# Side chains at a minibinder's interface with gp41

The surface this minibinder covers on Mu-like prophage FluMu protein gp41, from Oceanospirillaceae, centers on a helix that mixes hydrophobic and acidic side chains. Loops flank it, and a phenylalanine from another helix lies nearby. The binder is an 89-residue helical protein that meets this surface mainly with its second, third and fourth helices.

Target sequence: MGNIKGKLTNGILFEGKKQTDYEMREVETAGELFDAEIESGGVENQLAFNGALIARQLVRVGDFTGPFGIEHIRKLSPQDFTELRKAQGKLSKASSESETEETV

Starting binder: SEMERKAKEVAEELFEALKRNPGMSHKEKFFLMRRLMREKGLTSKESIYHVPRKLVEIGRREGGVLSEEEIKELEEIAERYKRVIEEAQ

In silico complex, binder last:
């Protein structure tokens, strides 16, 4: 299970430059999930939870290596957020592929 | 309290799901927990630690579903977030 690397279209501003290259990892612990829940402010806001979790899954965006929080995610363009959500989904799919391989 | 009763109901349903699907990932278990909490109206900040606390109680009573490592992790989570919530009050 490897990290996913990709590029954002708009990226984030860090040290006066737009940063677009990202690397994202899968969640490793239950604690990370509870931390994302606390940051998102409640179970009724699924979008905020997904964003807070993405912040914990990001290893870096360009030269910025964290710490990431939901505020970084909230500033992303909708296109960039969608890109990170796709990467998040790919990580989950890779981890479950062995359980669903009988489907053709 | 009503919060604790709802948390017990969520933990019971989550435990039954774990029995049926022992291969659930951390994310799948957590998303299910969040969905059950929403369905039961369990939305207070304190609820984040009540569910894992109740799940530990069930997991200790009914062995073979939660490992000792998982139980210890849930206990640490429940204690940590109880303190966080209480200190914020």
């Amino acid at each position: 299970m490897g990290n996913i690397k990709g590029k954002l279209t708009n990226g984030i501003l860090f040290e006066g430059k737009k940063q677009t290259d990202y690397e994202m990892r899968e969640v490793e612990t239950a604690g990370e999930l509870f931390d994302a829940e606390i940051e998102s402010g409640g179970v009724e806001n699924q979008l905020a939870f997904n964003g807070a979790l993405i912040a914990r899954q990001l290893v870096r965006v360009g030269d910025f290596t964290g710490p990431f929080g939901i505020e970084h995610i909230r500033k992303l363009s909708p296109q960039d957020f969608t890109e990170l959500r796709k990467a998040q989904g790919k990580l989950s799919k890779a981890s479950s592929e062995s359980e669903t391989e009988e489907t053709v | 309290s009503e919060m604790e009763r709802k948390a017990k109901e969520v933990a019971e349903e989550l435990f039954e799901a774990l029995k049926r699907n022992p291969g659930m990932s951390h994310k799948e278990k957590f998303f299910l927990m969040r969905r059950l909490m929403r369905e039961k109206g369990l939305t207070s900040k304190e609820s984040i630690y009540h569910v894992p606390r109740k799940l530990v109680e069930i997991g200790r009573r009914e062995g073979g579903v939660l490992s000792e490592e998982e139980i210890k992790e849930l206990e640490e989570i429940a204690e940590r977030y109880k303190r966080v919530i209480e200190e914020a009050q």

Each effect reflects how a structure prediction model rates the interface, so structures and outcomes alike are computed, not measured. Every mutant is made from, and compared with, the best design so far, called the parent. Substitutions always refer to the binder.

1. F31A, I48M and E73K together rank lower than the parent. In the parent, F31 on helix 2 rests against target F49, I48 on helix 3 meets target F34 and E37, and E73 on helix 4 only grazes the surface. The mutant cannot be placed reliably on the target. Losing a ring and reshaping a hydrophobic contact could both matter, but their effects cannot be separated.

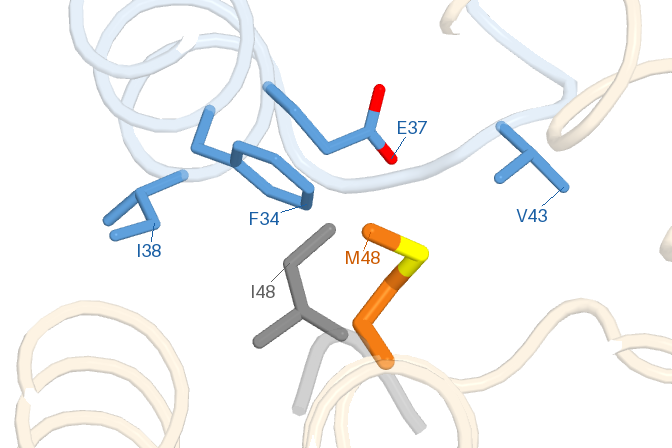
I48M beside target F34, E37 and I38, with the old side chain in gray, the new one in orange and target residues in blue. The close-ups each come from a single predicted structure, whose polar contacts are dashed; the discussion ignores those that don't recur across predictions.

2. K27E, on helix 2, leaves predicted binding about the same, and the parent stays. The lysine forms a salt bridge with target E26 and touches target V27. Glutamate gives up the bridge but lies against target V27 and L33, while binder S25 picks up target K93. The gains may offset the loss.

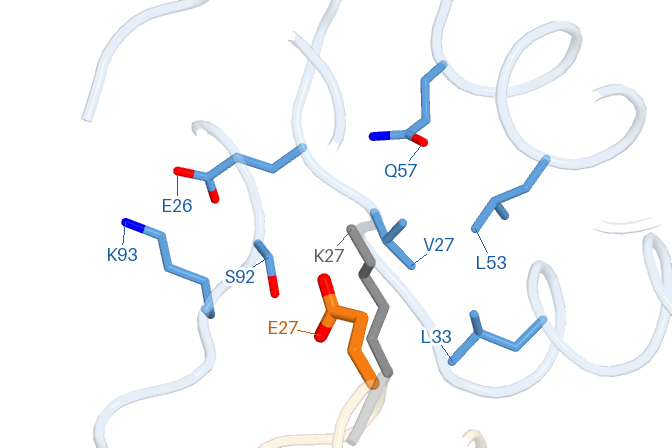
K27E with target E26, V27, L33 and K93.

3. H26D is predicted to diminish binding. The histidine, early in helix 2, leans on target T29, and the aspartate's position is uncertain. A short, negatively charged side chain may be a poor replacement for a ring beside this acidic stretch of the target.

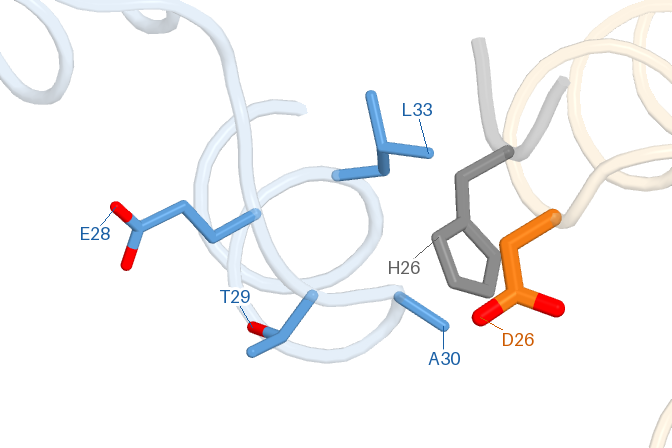
H26D near target E28, T29, A30 and L33.

4. K27M ranks level with the parent and is not kept. Methionine cannot form the lysine's salt bridge with target E26, and its own contacts are unresolved. Taken with K27E, this suggests that the bridge is dispensable.

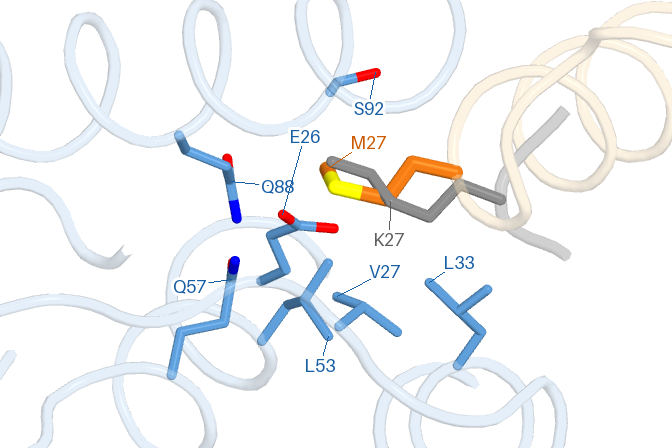
K27M among target E26, V27, L33 and L53.

5. Combining K27E, F30R and I48T is computed to be unfavorable. The parent's F30, on helix 2, nestles among target L33, F34, E37 and F49, and its I48 shares part of that patch. No dependable model of the new complex emerges. Since K27E alone is neutral, the likelier causes are the charge at position 30, the smaller polar residue at 48, or both.

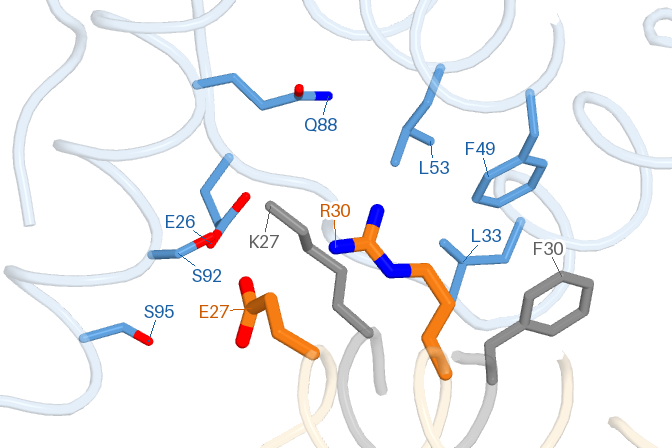
F30R and K27E laid onto the parent's pose, with target E26, L33, F49 and S92.

6. With K8I, F31E and I48V, predicted binding is weaker. K8, on helix 1, has no regular contact with the target. The mutant's arrangement is uncertain, but glutamate replaces the ring that meets target F49, and valine shortens the side chain against target F34 and E37. Either could cost hydrophobic contact.

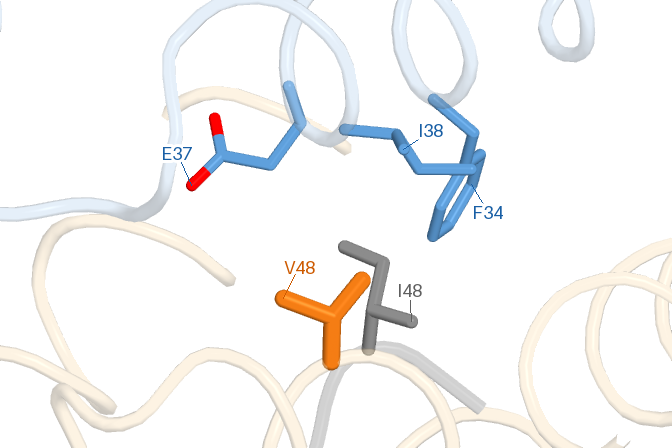
I48V facing target F34, E37 and I38.

7. The helix 2 mutant F30V, F31Q and R34V ranks lower. In the parent, both phenylalanines touch target F49, while R34 forms a salt bridge with target E37 and reaches target V43, Q46 and F49. The new contacts cannot be assigned. Removing both rings plausibly hurts, though no single substitution can be blamed.

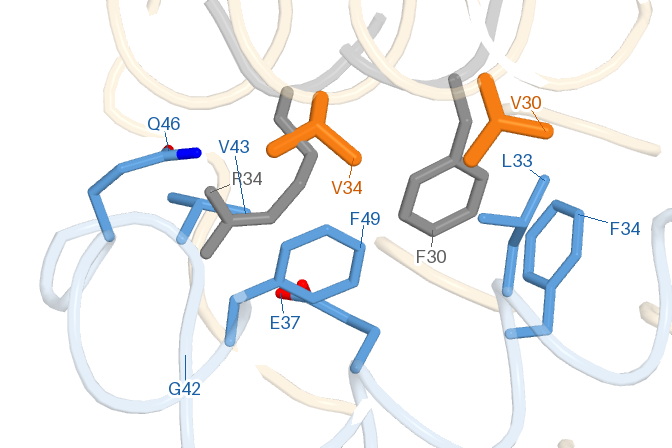
R34V and F30V laid onto the parent's pose, with target F34, E37, V43 and F49.

8. R80L weakens predicted binding. The arginine, on helix 4, pairs with target D35 in a salt bridge that leucine cannot make. This parent may depend on that pairing, although the mutant is too poorly placed to show what else changes.

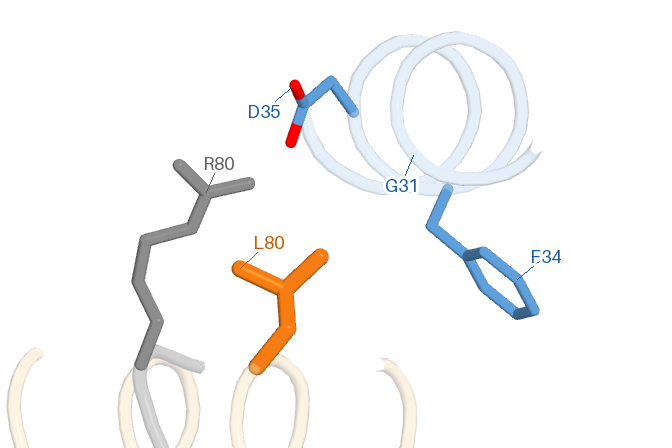
R80L alongside target G31, F34 and D35.

9. R34I ranks far higher and becomes the parent. The arginine's salt bridge with target E37 disappears, as do its hydrogen bonds to target Q46 and the V43 backbone and its contact with target F49. Isoleucine simply sits against target V43. Elsewhere, binder F30 now reaches V43 too, binder K45 on helix 3 takes over the bridge to E37, and binder E73 touches target A30. Binder M37, R38 and T43 lose their hold on the target loop at V43 and E44. A compact hydrophobic side chain may suit this spot better than a long charged one, letting the surrounding interface settle differently.

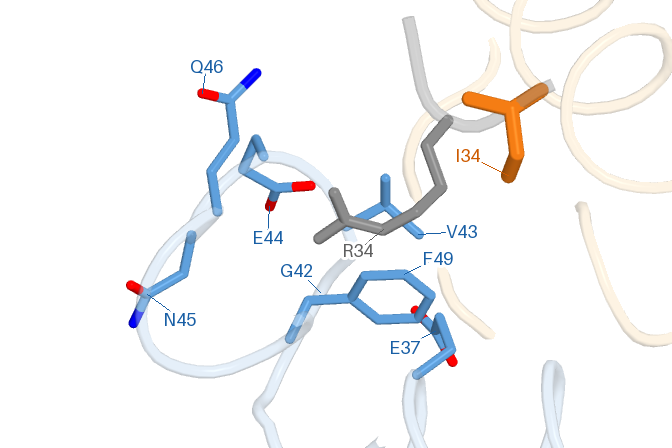
R34I with target E37, V43, Q46 and F49.

10. I48F, Y81F and E86A are predicted to diminish binding sharply. In the current parent, Y81 on helix 4 lies across target F34, E37 and I38, hydrogen bonding to E37 and the F34 backbone. Phenylalanine lacks the hydroxyl for those bonds, and a ring at position 48 could crowd the same patch. E86, also on helix 4, has no stable target contact. Without a trustworthy structure, both explanations remain tentative.

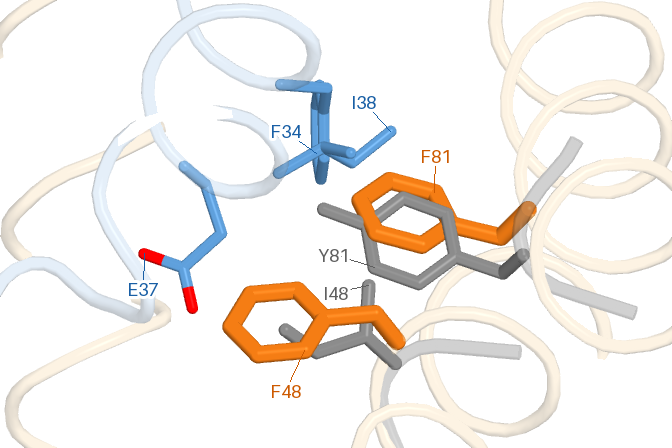
Y81F and I48F beside target F34, E37 and I38.

11. F31V alone is computed to be strongly unfavorable. It removes the helix 2 ring that meets target F49, and the binder no longer has a well-defined placement. Valine is hydrophobic but probably too short to stand in, which fits the lower ranks of the earlier mutants carrying alanine, glutamate or glutamine here.

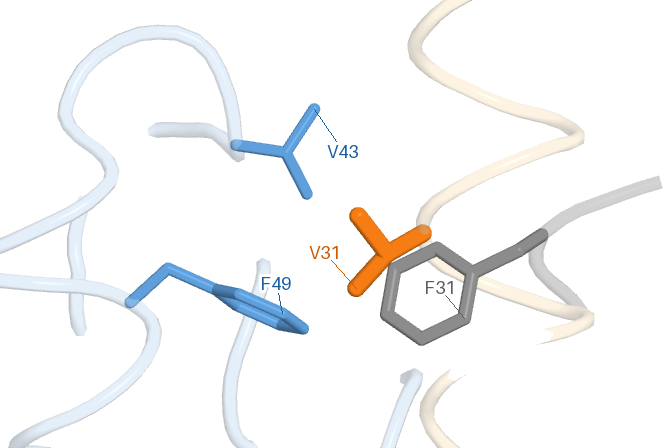
F31V opposite target V43 and F49.

12. R5E, K27T and P52L are predicted to boost binding, and all three carry forward. P52, on helix 3, touches target F34 in the starting design but has no consistent contact in this parent, and leucine regains it. Threonine at 27 drops the bridge to target E26 and only brushes target V27, L33 and S92. Position 5, on helix 1, stays out of the interface. Binder K45 also gains target I38, while binder E73 loses target A30. The leucine is an appealing explanation, being hydrophobic and more at home in a helix than proline, but its effect is not isolated.

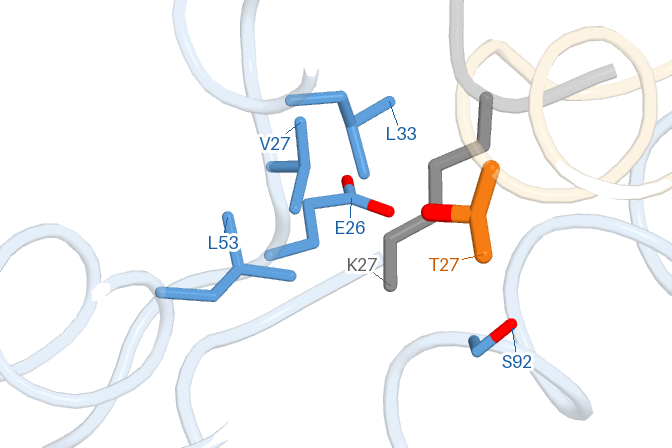
K27T near target E26, V27, L33 and S92.

13. Predicted binding is much weaker with F30M, R38H and Y81K. The parent's F30 is surrounded by target L33, F34, E37, V43 and F49, and its Y81 supplies both a ring surface and hydrogen bonds. R38, on helix 2, merely skims target V43 and E44. The mutant's geometry is unclear, but losing two central aromatic residues seems the likeliest cause.

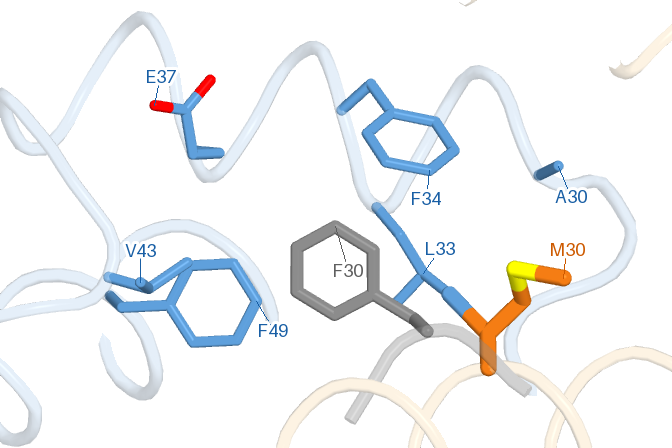
F30M amid target L33, F34, E37, V43 and F49.

14. T27E is computed to be favorable and joins the parent. Where threonine hardly reaches the target from helix 2, glutamate extends along target V27, L33, S92 and K93 and hydrogen bonds to the K93 backbone. Binder S25 gains contact with K93 as well. Added length and a hydrogen bond acceptor probably help. The same residue is neutral in mutant 2, but there it replaces lysine in a different parent and does not make this bond.

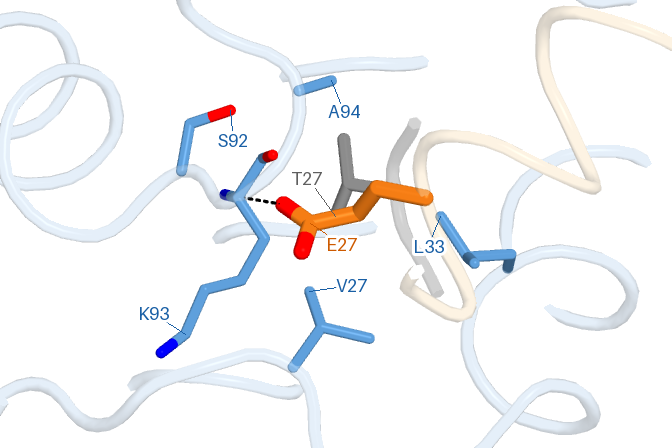
T27E with target V27, L33, S92 and K93.

15. R80L, made in the current parent, ranks about the same and is not adopted. The salt bridge from helix 4 to target D35 gives way to a hydrophobic contact with target I38, and binder I77 loses touch with target G31. Given the lower rank of mutant 8, the bridge may matter less once the rest of the interface has changed.

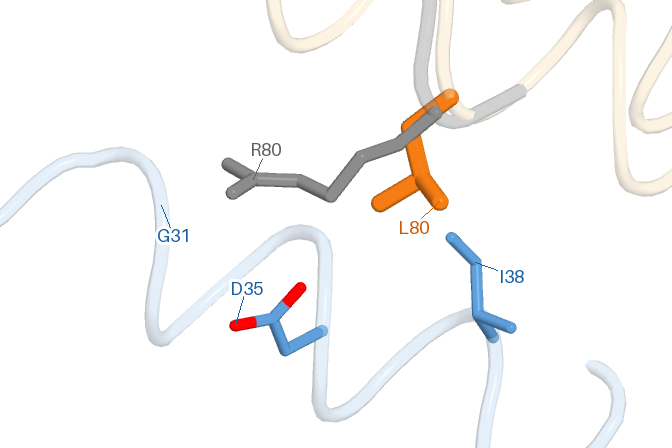
R80L next to target G31, D35 and I38.

16. E27R, F30L and I34V, all on helix 2, rank far lower. Arginine reverses the charge beside target K93, leucine replaces the ring in the central hydrophobic patch, and valine trims the side chain against target V43. Any of these could contribute, and the predicted complex is too uncertain to distinguish them.

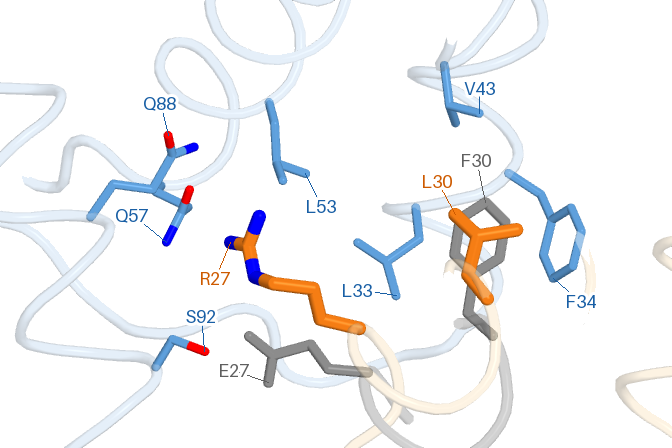
E27R and F30L with target L33, F34, V43 and S92.

17. Y81Q makes predicted binding far weaker. From helix 4, glutamine still touches target I38, but it loses the tyrosine's contacts and hydrogen bonds with target F34 and E37. A new hydrogen bond from binder K45 to the target E37 backbone does not compensate. Polarity alone seems insufficient here, perhaps because the ring both covers the target helix and holds the hydroxyl in place.

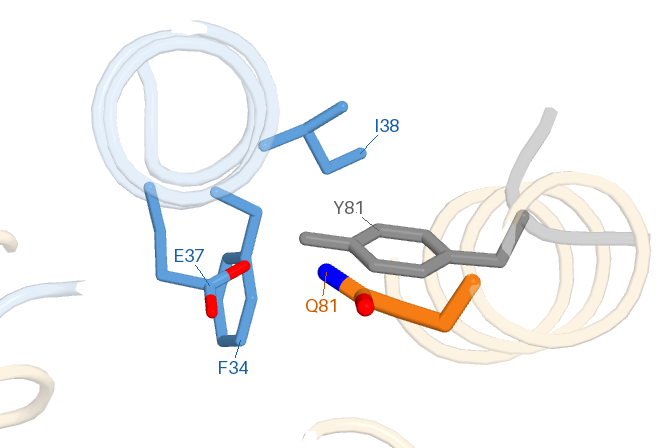
Y81Q against target F34, E37 and I38.

The best design overall is mutant 14, which ranks far higher than the start and differs from it by R5E, K27E, R34I and P52L.

Final binder: SEMEEKAKEVAEELFEALKRNPGMSHEEKFFLMIRLMREKGLTSKESIYHVLRKLVEIGRREGGVLSEEEIKELEEIAERYKRVIEEAQ

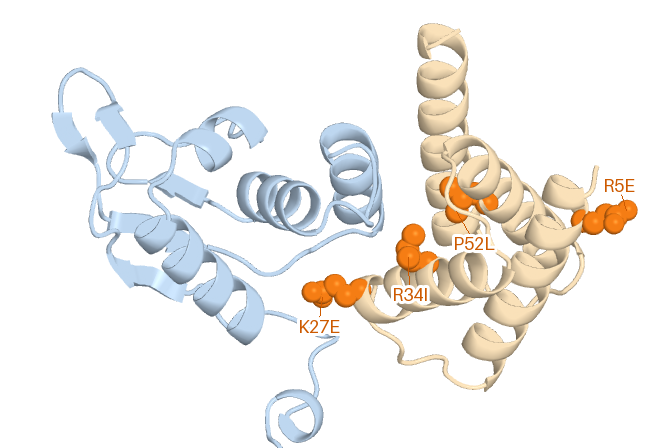
The whole final complex, with the target in pale blue, the binder in pale orange and the side chains that differ from the start as orange spheres.

For this target, the predictions favor a hydrophobic center built around aromatic residues. Binder F30 spans the patch formed by target L33, F34, V43 and F49, binder F31 meets target F49, and binder Y81 covers target F34, E37 and I38 while adding hydrogen bonds. Single substitutions support the importance of F31 and Y81, whereas the case for F30 rests on its contacts and on combined changes. Aliphatic side chains complete the center: most clearly isoleucine at 34 against target V43 and, with less direct evidence, I48 and L52 against target F34.

Around that center, the favored design places glutamate at 27 against the target K93 backbone, keeps H26 on target T29, and pairs K45 and R80 with target E37 and D35. Individual salt bridges appear negotiable, with a value that depends on the surrounding design. The predictions argue against shrinking or charging the aromatic positions, putting aspartate at 26, or keeping arginine at 34 merely because it makes polar contacts.